Notes on an antibody Fv against a luciferase domain-containing protein from Nonomuraea jiangxiensis

Target sequence: MGRVTRRHPAVREPAFPYAAQAIDSLRSWPALAPAHHDNGVVFTAEDREIVRFNGRGTAHLHLTRPVLDRLMDVLAKSVHLGLATEPGWVVISLEDSMDLHALLALVSVAIKANAEPPAEETVTDGMTSRG
Starting binder sequence, VH and VL: VH: EVQLVESGGGLMRPGGSLKLSCAASGFDFDFSNLSWVRQTPEKRLEWVAYIKFFNDETYYADTEKGRFTISRDNAKNTLYLQLSSLKIEDTAMYYCVRSEVIPGLGVYWGQGTSVTVSS VL: DIKMTQSPSSMYASLGERVTFTCKASQDIGSVLSWFQQRPGKSPKTLIYRADRLDDGVPSRFSGSGSGQDYSLTISSLEYEDMGVYFCLQNDLTRWTFGGGTKLELK

The target is a luciferase domain-containing protein from Nonomuraea jiangxiensis, possibly one domain of it. The binder is an antibody Fv, and its residues are numbered sequentially along each chain. No laboratory measurements were used: the structures and the binding effects are all computational predictions.

The modelled site lay on helices of the target. It combined a greasy strip (Val67, Leu71, Val74, Ala102, Leu106, Val109) with positively charged residues (Arg70, Lys77, Lys112) and a patch around Ser78, Ser97, Met98 and His101. In the starting design, VH covered most of the strip. VH Asp28 formed a salt bridge with target Arg70, VH Phe53 and Phe54 lay near target Lys112, and VH Ile102 sat among target Val74, Ser78, Ala102 and Leu106. VL added Val32 against target Met98, and Arg50 and Arg53, which hydrogen-bonded to the target backbone at Ser78 and Lys77.

When VH D28Q + F54K was introduced into the current lead, here the starting design, predicted binding to the target declined sharply, and the lead was kept. Asp28 had held its salt bridge with target Arg70, and Phe54 had rested against target Lys112. The variant's pose was too uncertain to show what replaced those contacts. One likely factor is charge, since neutral glutamine cannot form a salt bridge and Lys54 would bring a positive charge towards target Lys112. The two mutations were not separated.

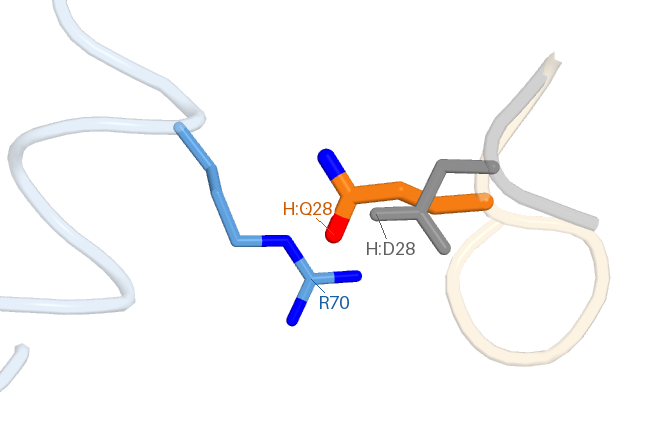
VH D28Q beside target Arg70, with the variant laid onto the earlier design's pose; the old side chain is gray, the new one orange and the target blue. Throughout, dashed lines are the polar contacts of just the one model drawn; a bond that most other predictions lack is treated as absent in the text.

Engagement of the target by the VL R50V variant was predicted to persist essentially unchanged, and the mutation was not carried forward. Arg50 had hydrogen-bonded to the backbone of target Ser78 and lain against Ser78 and Met98. Val50 kept only the Met98 contact. The pose shifted, and new contacts appeared: VH Val101 with target Leu71, VL Val32 with His101 and VL Tyr49 with Lys77. These may have offset the lost hydrogen bond, which a valine side chain cannot make.

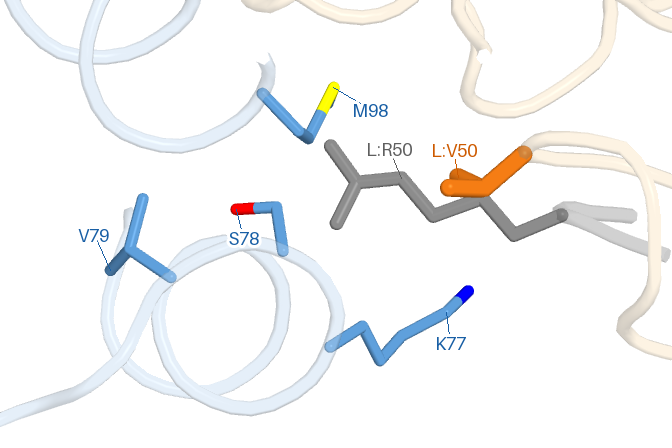
VL R50V with target residues Lys77, Ser78, Val79 and Met98.

VH F53Y + P103G on the target: a probable impairment, and a large one by the model's estimate. The current lead stayed in place. Phe53 had covered target Ser108, Val109 and Lys112, while Pro103 had touched target His101. No reliable pose was available for the variant, so the contacts do not explain the loss. Glycine has no side chain to replace proline's surface, which may have contributed, but the pair does not show which mutation mattered more.

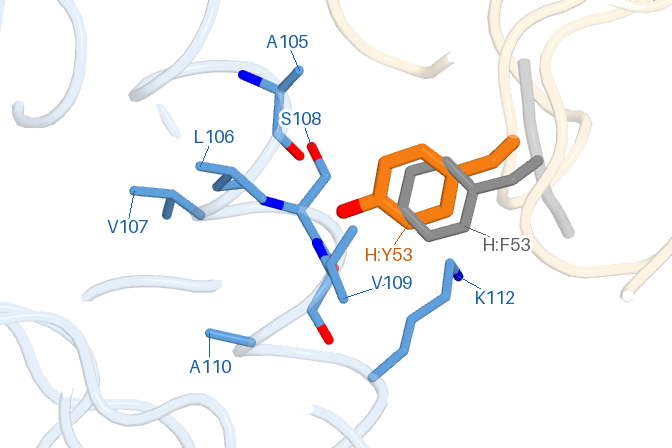
VH F53Y with target residues Ala105, Leu106, Val107, Ser108, Val109, Ala110 and Lys112, the variant laid onto the earlier design's pose.

The model suggested that VH F53D left affinity for the target about where it was, so the lead did not change. Phe53 had rested on target Ser108, Val109 and Lys112; Asp53 made only slight contact with Val109. Elsewhere, VH Phe31 and Val101 both reached target Leu71, and the backbone of VL Gly30 hydrogen-bonded to target Ser97. Those gains plausibly balanced the loss of the aromatic surface.

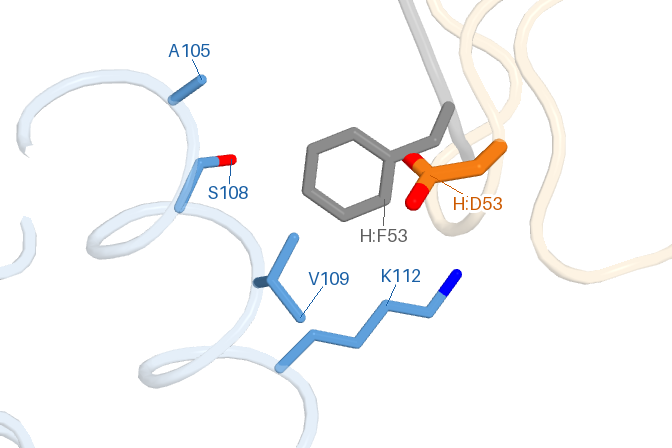
VH F53D with target residues Ala105, Ser108, Val109 and Lys112.

Comment attached to VL G30E: it seems to help binding, according to the predictions, and it became the current lead. Gly30 had only grazed target Met98. Glu30 made light contact with target Ser97, Met98 and His101. The likely reason is reach: glycine has no side chain, whereas glutamate offers a long, polar one to a patch that includes polar residues. As a single mutation, this result can be assigned to position 30 itself.

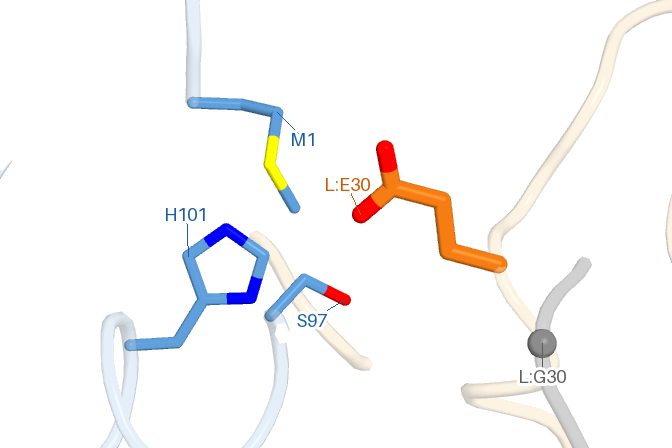
VL G30E with target residues Met1, Ser97 and His101.

Modeling suggested that, upon VH D30E + P103S, the binder lost affinity for the target, and the lead with VL Glu30 was retained. Asp30 had made only slight contact with target Arg70, and Glu30 of VH formed a salt bridge with it. At the other position, Pro103 had touched target His101, but Ser103 held no lasting contact. VH Val101 also lost target Val109. The new salt bridge evidently did not make up for the rest, perhaps because small, polar serine offers less nonpolar surface than proline.

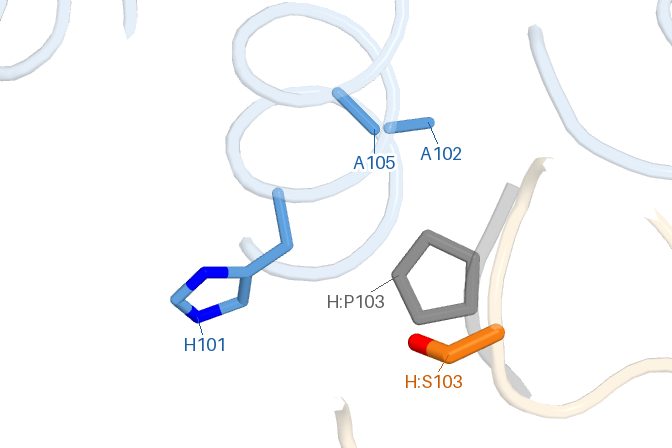
VH P103S with target residues His101, Ala102 and Ala105.

When VH I102L + VL R50T was introduced into the current lead, predicted binding to the target declined markedly, and neither mutation was kept. Ile102 had nestled among target Val74, Leu75, Ser78, Ala102 and Leu106; Leu102 lost Leu75 and Ser78. Thr50 kept target Met98 but not the hydrogen bond to the Ser78 backbone. VH Phe31 gained target Leu71, while VH Phe53 lost Ser108 and VH Leu105 lost Ser78. Leucine and isoleucine are equally greasy, so side-chain shape may matter at position 102, though the pair leaves this open.

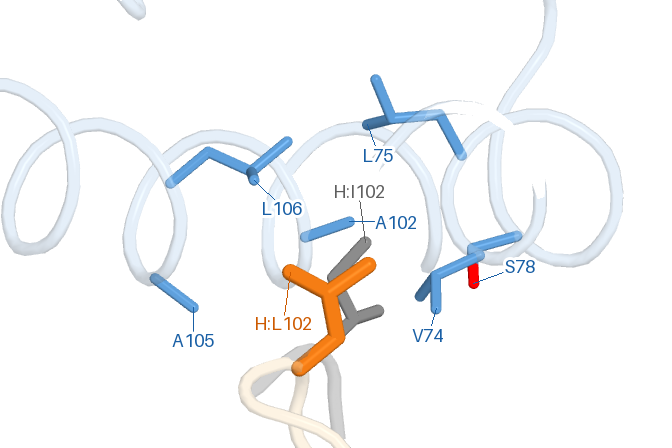
VH I102L with target residues Val74, Leu75, Ser78, Ala102, Ala105 and Leu106.

Engagement of the target by the VL E30H + R50M variant was predicted to wane, and the lead stood. Glu30 had lightly touched target Ser97, Met98 and His101, but His30 kept no stable contact. Met50 lay against target Met98 and His101 without Arg50's hydrogen bond to the Ser78 backbone. The pose shifted. VH Phe31 gained target Leu71 and VL Val32 gained His101, but VH Phe53 lost Lys112, VH Glu100 lost Val74 and VH Ile102 lost Ser78. Methionine's nonpolar side chain cannot replace arginine's hydrogen bond, which may be part of the cost.

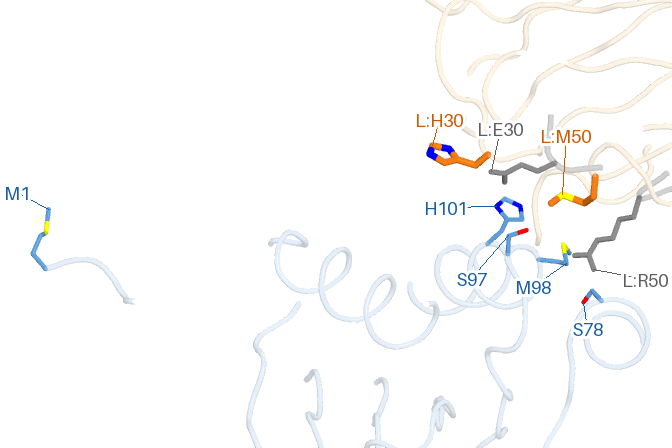
VL E30H and R50M with target residues Met1, Ser78, Ser97, Met98 and His101.

VH F31L + I102V on the target: a probable improvement, as modelled, and both mutations entered the current lead. Phe31 had covered target Val67, Arg70 and Val109; Leu31 instead contacted Arg70 and Leu71. Val102 gave up target Leu75 but kept Val74, Ser78, Ala102 and Leu106. VH Leu105 also gained target Lys77. Both replacements stayed nonpolar, which suits this greasy strip, but the contacts do not clearly explain the gain or show which mutation produced it.

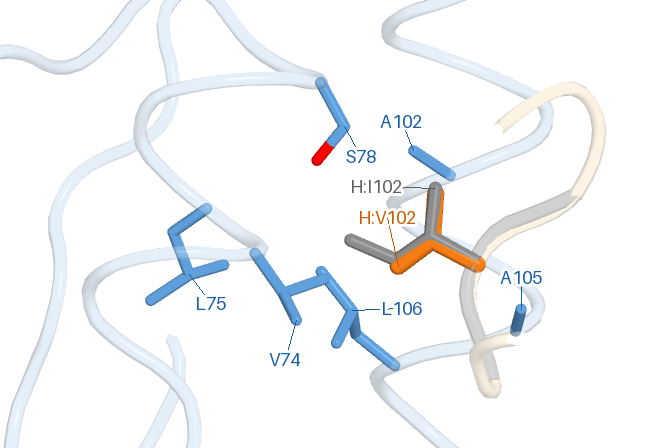
VH I102V with target residues Val74, Leu75, Ser78, Ala102, Ala105 and Leu106.

The model suggested that VH F53L + VL R50N left affinity for the target lower than before, and the lead was unchanged. Phe53 had touched target Val109 and Lys112; Leu53 kept only Val109. Asn50 retained target Met98 but lost both the Ser78 contact and the hydrogen bond to its backbone. VH Leu105 lost Lys77, and VL Val32 lost Met98. Asparagine is polar but much shorter than arginine, so reach may be the problem there. The separate effects remain unknown.

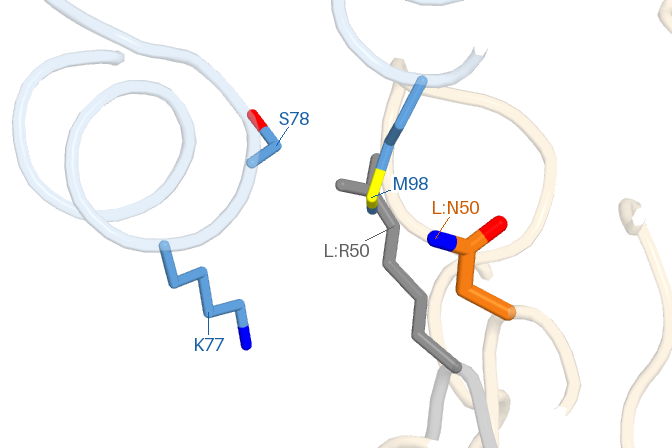
VL R50N with target residues Lys77, Ser78 and Met98.

Comment attached to VH L105F + VL R50E: it seems to hurt binding in the predictions, and the lead was kept. Leu105 had rested on target Lys77 and Ser78, and Phe105 kept both and added Val74. Glu50 held target Met98 but lost Ser78, including the backbone hydrogen bond. The pose shifted, with VH Val102 losing Ser78 and VL Val32 losing Met98. The larger aromatic ring therefore gained local contact without an overall predicted benefit, and the reversed charge at position 50 may have contributed.

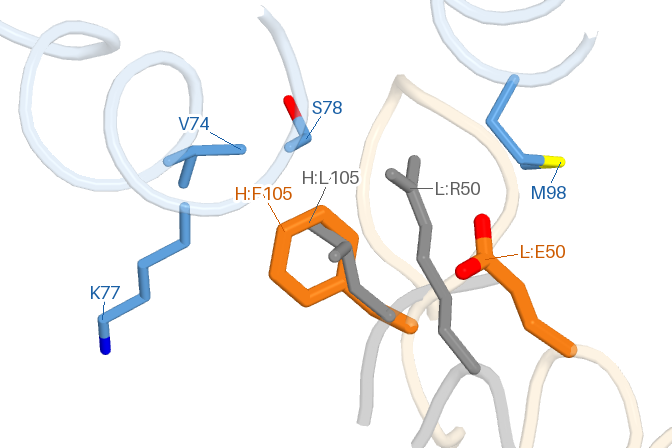
VH L105F and VL R50E with target residues Val74, Lys77, Ser78 and Met98.

Modeling suggested that, upon VH L31R, the binder lost much of its affinity for the target, and Leu31 stayed in the lead. Leu31 had lain against target Arg70 and Leu71. The variant gave no dependable pose, so its new contacts are unknown. The most likely reason is charge: Arg31 would place a second positive group near target Arg70. This mutation was tested alone, so the predicted loss belongs to position 31.

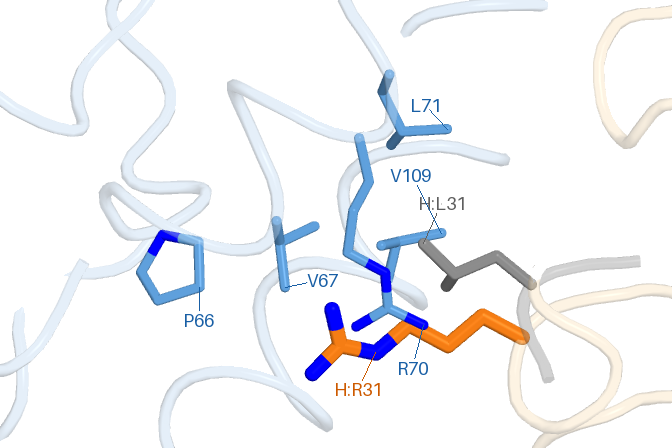
VH L31R with target residues Pro66, Val67, Arg70, Leu71 and Val109, the variant laid onto the earlier design's pose.

When VH P103F + L105I was introduced into the current lead, predicted binding to the target declined steeply, and the lead remained. Pro103 had touched target His101, and Leu105 had rested on target Lys77 and Ser78. Again the modelled pose could not be trusted, so the contacts offer no explanation. Both replacements are nonpolar, so loss of greasiness is an unlikely cause; phenylalanine's bulk may have been hard to fit. The two effects were not separated.

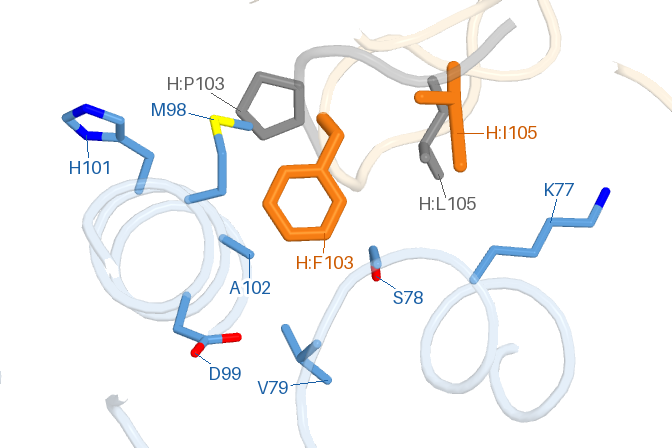
VH P103F and L105I with target residues Lys77, Ser78, Val79, Met98, Asp99, His101 and Ala102, the variant laid onto the earlier design's pose.

Engagement of the target by the VH N55G + VL D92L variant was predicted to intensify, and both mutations were carried forward. Neither Asn55 nor its glycine replacement held a stable target contact. Asp92 had also been without one, but Leu92 lay against target His101. VL Glu30 additionally hydrogen-bonded to target Ser97. Leucine's nonpolar surface probably helped at position 92, although any contribution from Gly55 was not isolated.

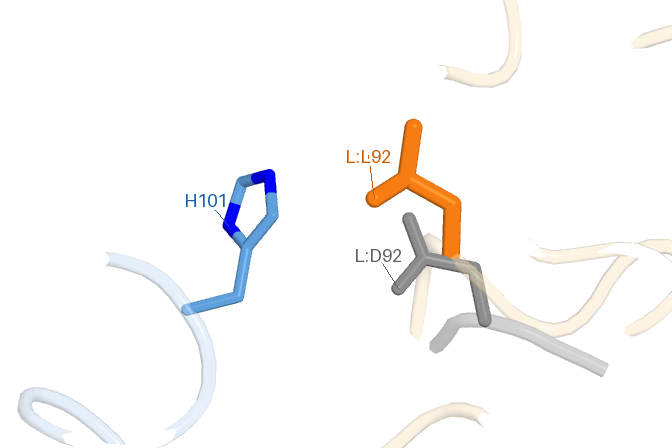
VL D92L with target residue His101.

Final binder sequence, VH and VL: VH: EVQLVESGGGLMRPGGSLKLSCAASGFDFDLSNLSWVRQTPEKRLEWVAYIKFFGDETYYADTEKGRFTISRDNAKNTLYLQLSSLKIEDTAMYYCVRSEVVPGLGVYWGQGTSVTVSS VL: DIKMTQSPSSMYASLGERVTFTCKASQDIESVLSWFQQRPGKSPKTLIYRADRLDDGVPSRFSGSGSGQDYSLTISSLEYEDMGVYFCLQNLLTRWTFGGGTKLELK

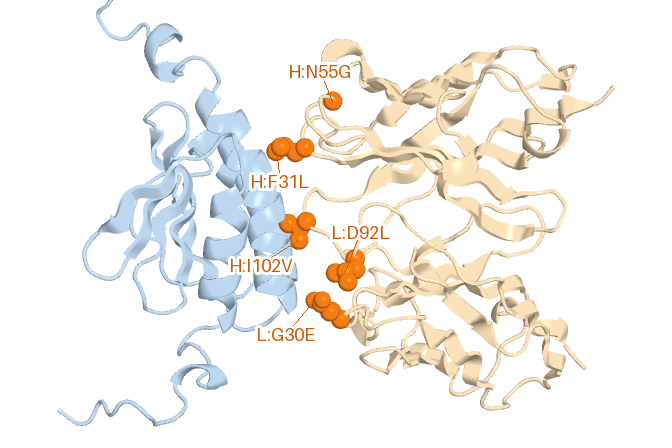
The whole final complex, with the target pale blue, the binder pale orange and the side chains that differ from the start shown as orange spheres.

This last variant was the overall best, predicted to bind far better than the starting design. It carried VH F31L, I102V and N55G with VL G30E and D92L, and its modelled interface was confident.

The predictions favor a binder that matches the target's greasy helical strip and respects its positive charges. At VH 31, a nonpolar side chain is favored near target Arg70 and Leu71, and arginine should be avoided. At VH 102, compact, branched valine looks suitable among target Val74, Ser78, Ala102 and Leu106; leucine appeared only in a much weaker pair. VH Asp28 and Asp56 are worth keeping for their modelled salt bridges with target Arg70 and Lys112, although Asp56 was never varied and Asp28 was changed only alongside Phe54.

VH Pro103 and Leu105 are best left alone, since every variant that changed either was predicted to be weaker, always with a second mutation present. VH Phe53 gives useful cover near target Val109 and Lys112 but is not strictly required, because aspartate alone was predicted to be neutral.

On VL, glutamate at position 30 is favored beside target Ser97 and His101, and leucine at 92 is a reasonable partner for His101. VL Arg50 is a sensible default for its hydrogen bond to the Ser78 backbone. Valine alone was tolerated there, while threonine, methionine, asparagine and glutamate all appeared in weaker pairs. The broader caution is that one added contact, even a salt bridge, did not ensure a better prediction when neighboring contacts were lost.